# Replacements in a minibinder against a LexA repressor DNA-binding domain-containing protein

The starting design is a 68-residue helical minibinder: MSKKEKKDILDLIEMIILARIRVKKERRNGKISDEYYQKLYFYIYKRNKRYAKIFLRIVKKLKKKYLN

Its target is a LexA repressor DNA-binding domain-containing protein from an Afipia species: MNATARTVQFGLTPRQQECLDAIKAHIATHHCAPTRGELADALGLRSKGHVNLMLASLEARGWIKVQPNAARAIVVLSKTDDDLSPAVEAALQAHCERTGERRADIINDAVMLFLDGVAYDGDDL

Predicted starting complex, target first:
């Protein structure tokens, strides 16, 4: 299963961040995704059910893709140099939740302001 | 586009996003704080003087749009 074309990622709780970090660390070390049992051990959890809930949350928030019923079928959705920092993503999410503004509208506005600013600066001869 | 230039652009766009969020919050609270925007300006200035100039114009536009 291919990683989706979704680029939207939402902020994580500290525990969810620990889970994502454990997945990344396992892949970096072993060159394959961890099993749910390996994740449970890494996180100090006694239940694979708890791990499944965390994985579902990470997937819903756009950080991973999980194939059902397949061992080692967790794909971390890559962040590129074009992605916003996690701190700015968290500030965007909190603002949008408070005001009802859409994340995409704010980002598009910022990009257009940057482009206008660059063009305008060239006109200041 | 160099790796440094791409990073500077992304950082500037992030600062514009944060500035926009802050200006709208200040409109709701009825207060304006130049101290915050000065800190962002000098942060950018140390990294790229041209982008700091662009940032100042953007903040001015944001304040005009959302505080007036």
């Amino acid at each position: 299963m291919n990683a989706t074309a979704r680029t939207v990622q939402f902020g994580l709780t500290p525990r969810q961040q620990e889970c994502l970090d454990a997945i990344k660390a396992h892949i970096a070390t072993h060159h394959c995704a961890p099993t749910r049992g390996e994740l449970a051990d890494a996180l100090g959890l006694r239940s694979k059910g708890h791990v499944n809930l965390m994985l579902a949350s990470l997937e819903a928030r756009g950080w991973i893709k999980v194939q059902p019923n397949a061992a080692r079928a967790i794909v971390v959705l890559s962040k590129t140099d074009d992605d916003l920092s996690p701190a700015v993503e968290a500030a965007l999410q909190a603002h949008c939740e408070r005001t009802g503004e859409r994340r995409a509208d704010i980002i598009n506005d910022a990009v257009m302001l940057f482009l206008d600013g660059v063009a305008y600066d060239g006109d200041d001869l | 586009m160099s790796k440094k230039e791409k990073k500077d652009i992304l950082d500037l766009i992030e600062m514009i996003i944060l500035a926009r969020i802050r200006v709208k919050k200040e409109r709701r609270n009825g207060k304006i704080s130049d101290e915050y925007y000065q800190k962002l300006y000098f942060y950018i200035y140390k990294r790229n003087k041209r982008y700091a100039k662009i940032f100042l114009r953007i903040v001015k536009k944001l304040k005009k749009k959302y505080l007036n």

Every structure and binding effect here comes from computation, not experiment. The binder's first helix lays leucines and isoleucines along a hydrophobic target surface that includes Val88, Ala110, Leu113 and Phe114. Its third helix also covers target Leu113 and brings arginines to the acidic stretch around target Asp121. Each variant is made from, and compared with, the best design so far, called the reference.

1. Is L18S a gain or a loss for binding? Prediction: Seemingly a loss. Binder Leu18 rests against target Val88, which serine hardly reaches. The small, polar side chain probably leaves this hydrophobic spot poorly covered.

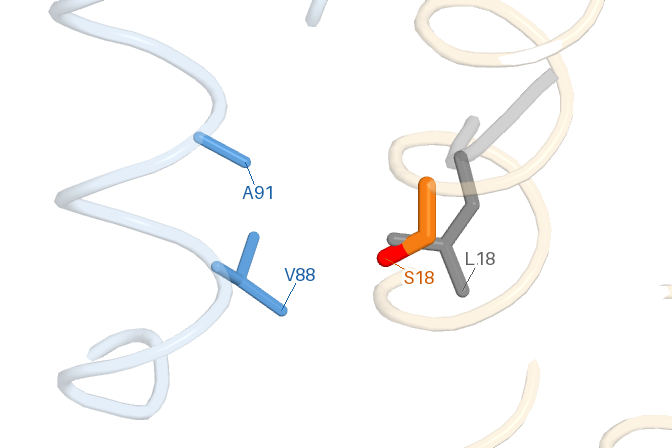
L18S is shown by target Val88 and Ala91, with the old side chain gray, the new one orange and target residues blue. Only one of the repeated predictions is pictured each time, with dashes for its possible hydrogen bonds; some don't hold up in repeat predictions, and the text doesn't count them.

2. How does I13W alter the interaction with the target? Prediction: It is greatly diminished. Tryptophan still meets target Val111 and Phe114, but the binder shifts, separating its Glu14, Ile16 and Ile17 from target Leu84, Leu113 and Ala110, respectively. The bulky ring appears to fit only at its neighbors' expense.

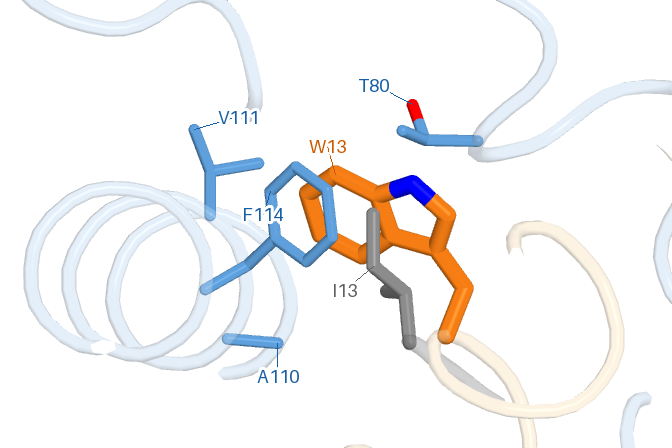
I13W is shown with target Thr80, Ala110, Val111 and Phe114.

3. K7R: good idea or bad idea for binding? Prediction: Good idea; affinity rises, and this variant becomes the reference. Both side chains are positively charged, and neither makes a lasting target contact from this spot early in the first helix. The contacts do not explain the gain.

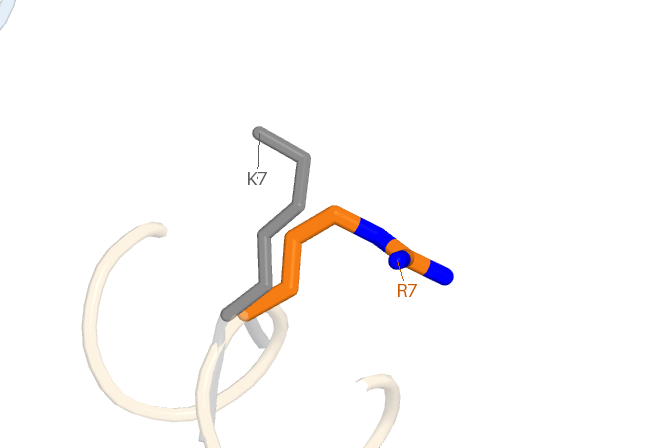
K7R is shown with the old binder overlaid on the new pose and no target residue nearby.

4. In which direction does E14Q shift affinity? Prediction: Neither; affinity is likely about unchanged, and Glu14 stays. Like glutamate, glutamine lies against target Leu84 and Val88 and hydrogen-bonds to the backbone of target Ser85. It adds another bond to that serine, while binder Leu10 gains contact with target Asp82, without evident benefit. The negative charge seems dispensable.

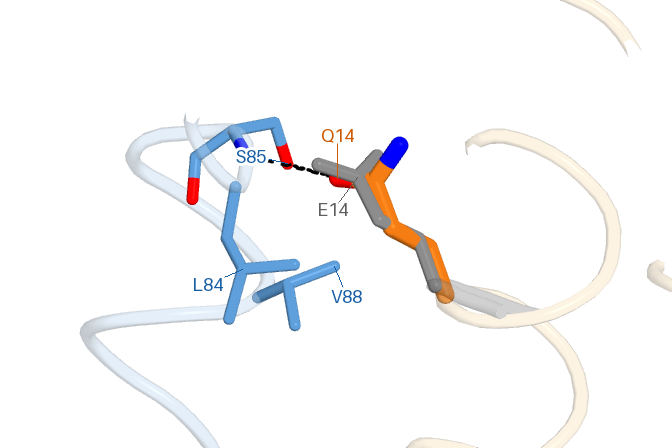
E14Q is shown with target Leu84, Ser85 and Val88.

5. Is I16Y better, worse or the same as the reference for binding? Prediction: Far worse. Binder Ile16 nestles among target Ala110, Leu113 and Phe114. With tyrosine, the binder cannot be placed reliably, so the new contacts are unknown. A large ring with a polar tip may not fit this hydrophobic niche.

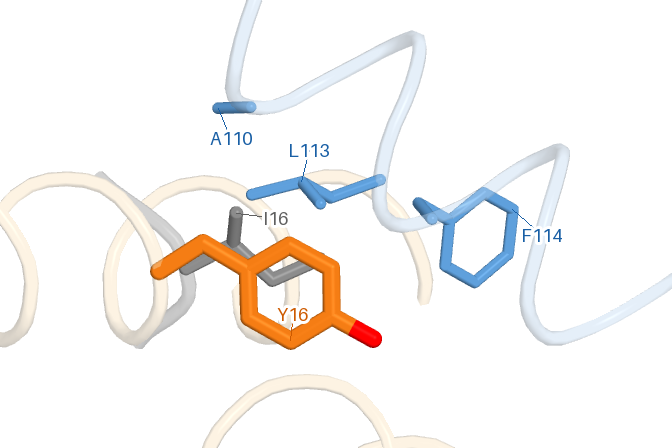
I16Y is shown with target Ala110, Leu113 and Phe114.

6. If E14T is introduced, does binding fall, rise or hold? Prediction: It falls sharply. Threonine keeps contact with target Val88 but loses target Leu84 and the hydrogen bond to the Ser85 backbone, though binder Leu10 gains target Asp82. Since glutamine is tolerated, threonine's shorter reach is a likelier cause than its lack of charge.

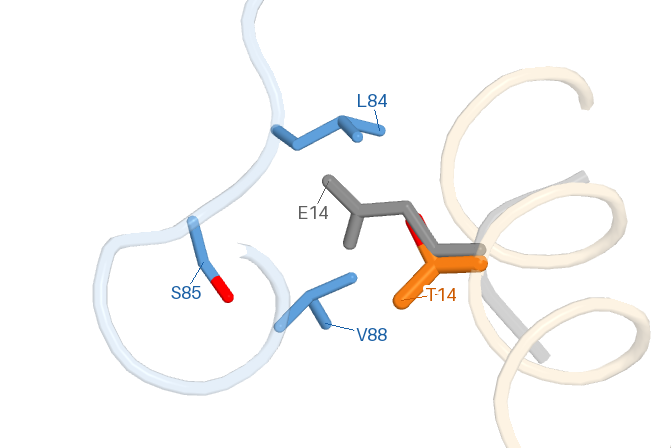
E14T is shown with target Leu84, Ser85 and Val88.

7. Does D11E amount to a gain or a loss for binding? Prediction: Seemingly neither, so Asp11 stays. The replacement lengthens an acidic side chain in the first helix by one carbon, and neither version steadily engages the target.

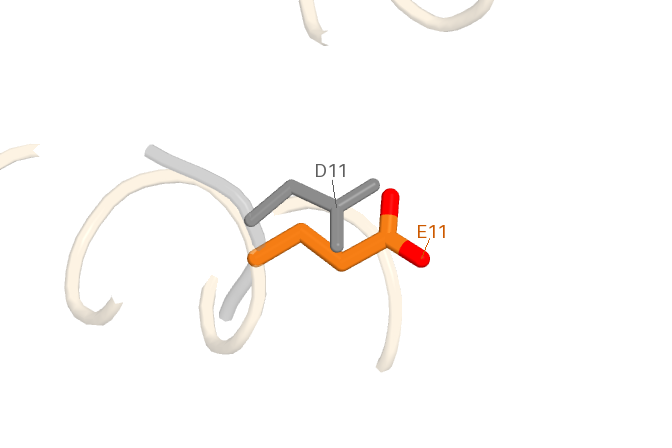
D11E is shown with no target residue close enough to draw.

8. What does E26D do to the interaction? Prediction: It leaves it essentially unaltered, and Glu26 stays. This acid, late in the first helix, has no persistent target partner at either length, which probably explains the indifference.

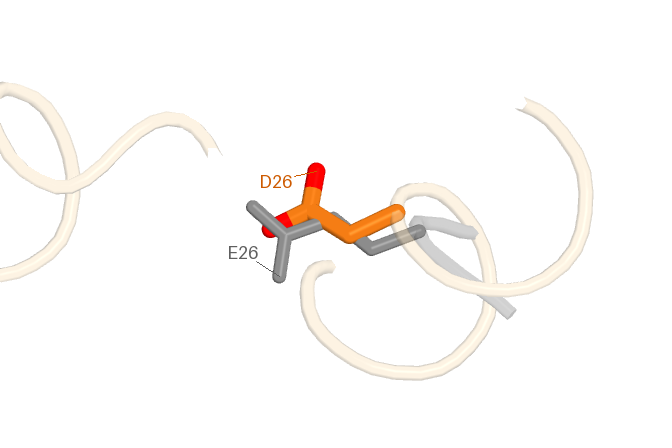
E26D is shown with no target residue nearby.

9. Is R20L a good or a bad idea for binding? Prediction: A good one; affinity rises, and the reference now carries K7R/R20L. Binder Arg20 forms salt bridges with target Glu101 and Asp109 and leans on Ile106 and Asp109. Leucine gives up both bridges and only grazes target Ile106, Asp109 and Ala110 as the binder repositions. These sparser contacts do not explain the gain. Perhaps the helix settles better without a long, charged side chain to accommodate.

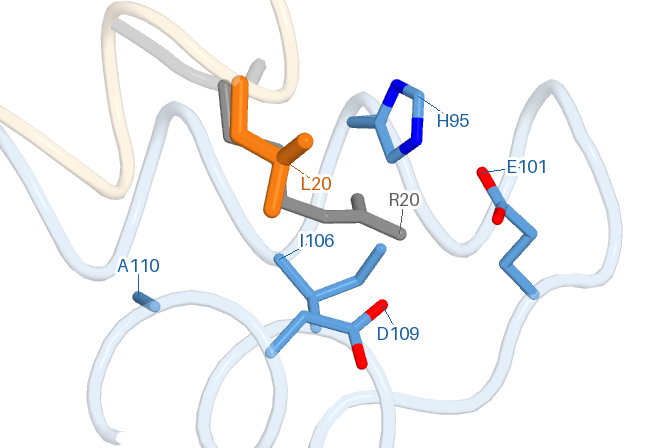
R20L is shown with target His95, Glu101, Ile106, Asp109 and Ala110.

10. Which way does L12I move affinity? Prediction: Likely neither way, so Leu12 stays. Both isomers touch target Phe114. Binder Ile13 gains contact with target Val111, and binder Leu20 with target Asp109 and Ala110, to no clear advantage. Either branching pattern seems to suit position 12.

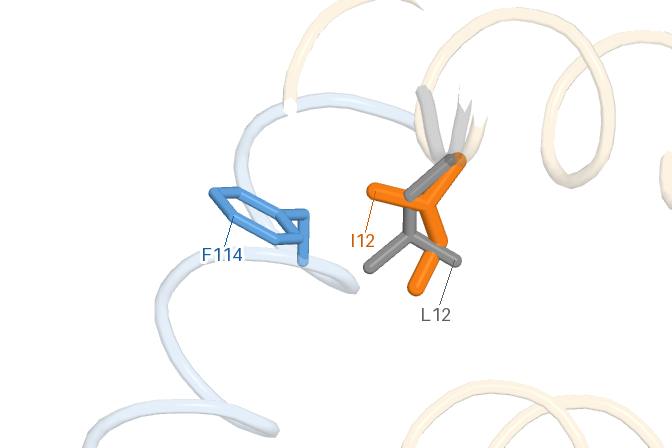
L12I is shown with target Phe114.

11. Does K3P bind better than, worse than or the same as the reference? Prediction: About the same, and Lys3 stays. Neither residue holds a target contact. Proline often disrupts helices, but is probably tolerated this near the start of one.

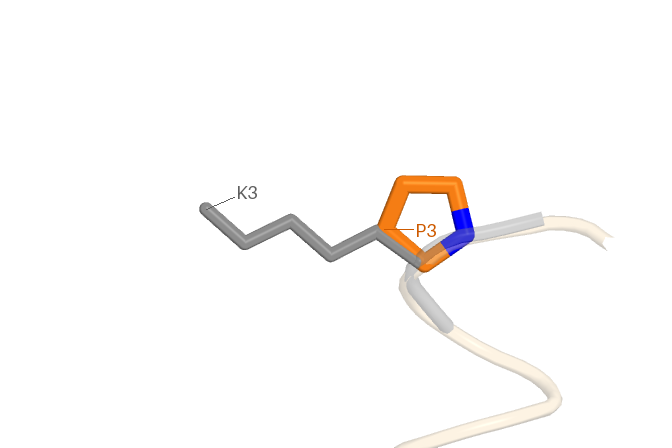
K3P is shown with the old binder overlaid on the new pose and no target residue nearby.

12. With I9L introduced, does binding go up or down? Prediction: It goes down. Binder position 9 meets target Phe114 with either side chain, so the contacts offer no clear cause. Isoleucine's shape may simply match the aromatic ring more closely here.

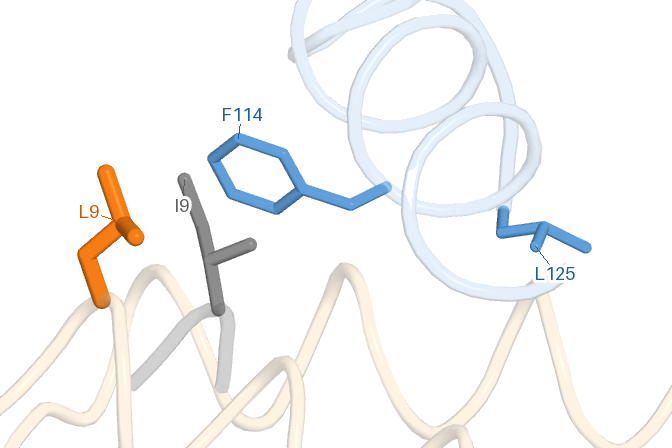
I9L is shown with target Phe114 and Leu125.

13. Would R50L be a gain or a loss for binding? Prediction: Seemingly a large loss. From the third helix, binder Arg50 forms salt bridges with target Asp121 and Asp123, also resting against the latter. Leucine merely brushes target Tyr120, and the binder shifts, its Ile13 gaining target Val111. This acidic stretch apparently needs a positive partner, a role leucine cannot fill.

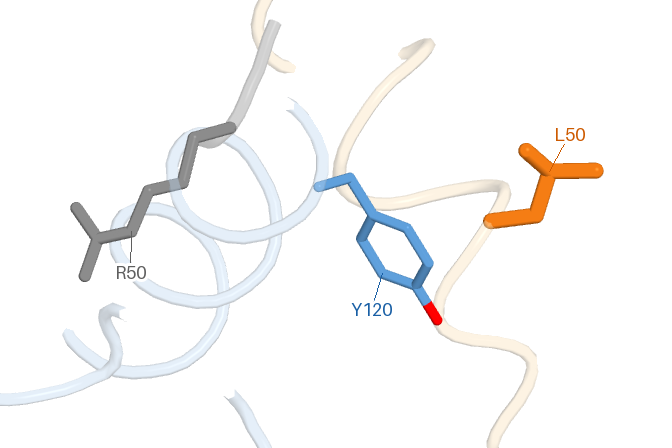
R50L is shown by target Tyr120, with the old binder overlaid on the new pose.

14. How does L20F change the interaction? Prediction: It is diminished. Phenylalanine presses against target Ile106 and Asp109, which leucine only skims, and the binder moves. Both arginine and phenylalanine make fuller contact yet fare worse than leucine, suggesting that a less bulky residue lets the helix sit more favorably.

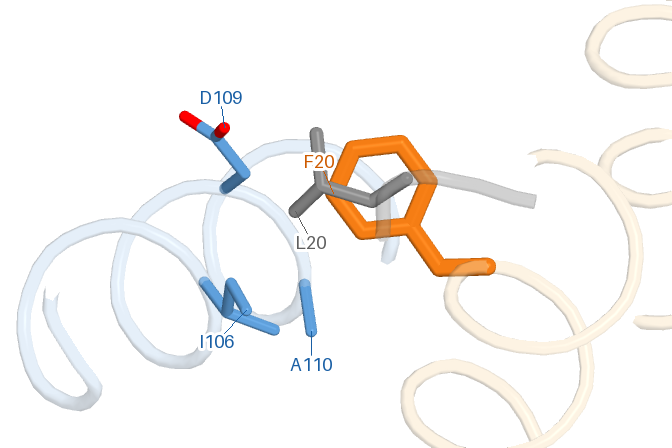
L20F is shown with target Ile106, Asp109 and Ala110.

15. E14Q, now alongside K7R/R20L: good idea or bad idea? Prediction: Neither, really; binding holds about steady, and Glu14 stays. Glutamine preserves the contact with target Val88 and the bond to the target's Ser85 backbone, adding contact with Leu84 and another bond to Ser85. Again, reach seems to matter more than charge.

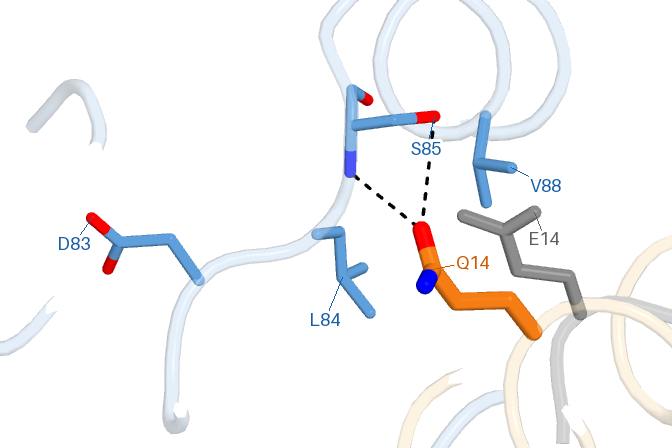
E14Q is shown with target Asp83, Leu84, Ser85 and Val88.

16. In which direction does I58T take affinity? Prediction: Neither; it is likely little changed, and Ile58 stays. Threonine maintains this third-helix contact with target Leu113. It branches like isoleucine, and its methyl group may supply enough nonpolar surface.

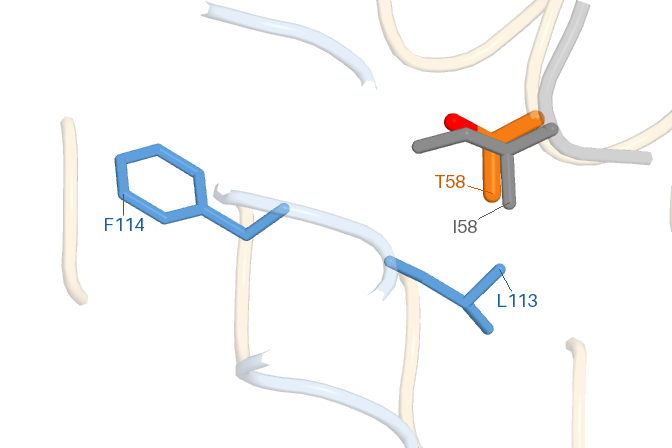
I58T is shown with target Leu113 and Phe114.

17. Is I13K better, worse or the same for binding? Prediction: Worse. Lysine still touches target Phe114, while binder Leu20 gains contact with target Asp109 and Ala110, and binder Lys24 settles against target Glu101. A charge beside the hydrophobic patch may outweigh those additions. Together with the tryptophan result, this suggests that position 13 prefers a compact, nonpolar residue.

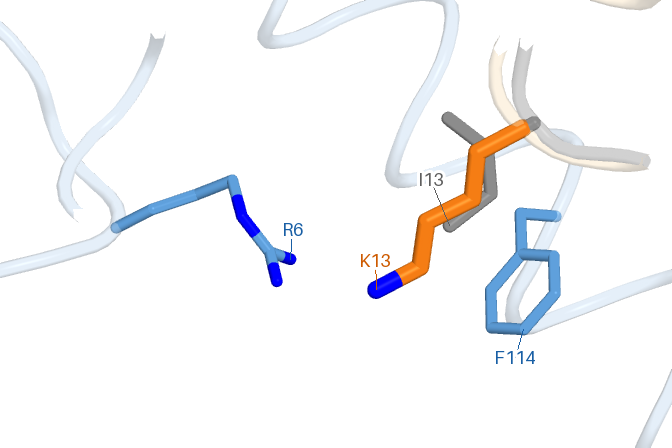
I13K is shown by target Arg6 and Phe114, with the old binder overlaid on the new pose.

The best design overall carries K7R/R20L. It is predicted to bind far better than the start, with a confidently modelled interface. Its sequence is: MSKKEKRDILDLIEMIILALIRVKKERRNGKISDEYYQKLYFYIYKRNKRYAKIFLRIVKKLKKKYLN

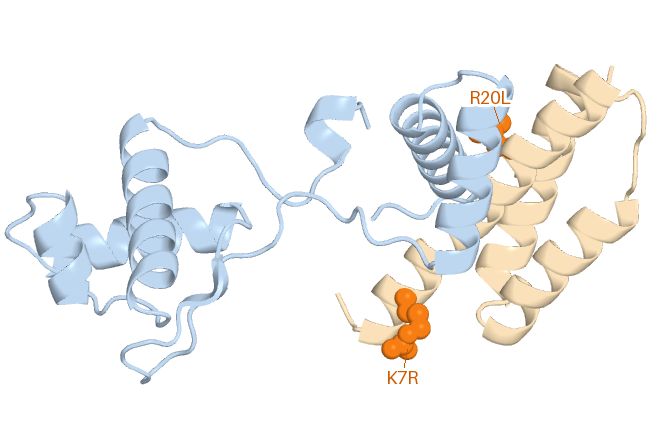
The final complex shows the target in pale blue and the binder in pale orange, with the K7R/R20L side chains as orange spheres.

Against this target, the predictions favor an aliphatic face on the binder's first helix. Binder Ile9, Leu12, Ile13 and Ile16 gather around target Phe114, binder Ile17 and Leu18 cover target Val88, and binder Ile21 meets target Leu92 and His95. Position 14 does best with glutamate or glutamine, long enough to hydrogen-bond to the target's Ser85 backbone. Leucine is preferred at 20 and, for unclear reasons, arginine at 7. On the third helix, the predictions favor a positive Arg50 facing target Asp121 and Asp123. Binder Lys53 and Arg57 also pair with Asp121, while binder Ile58 and Leu62 cover target Leu113, with threonine tolerated at 58.

The predictions disfavor aromatic bulk at binder positions 13, 16 and 20, lysine at 13, short polar residues at 14 and 18, and leucine at 9 or 50.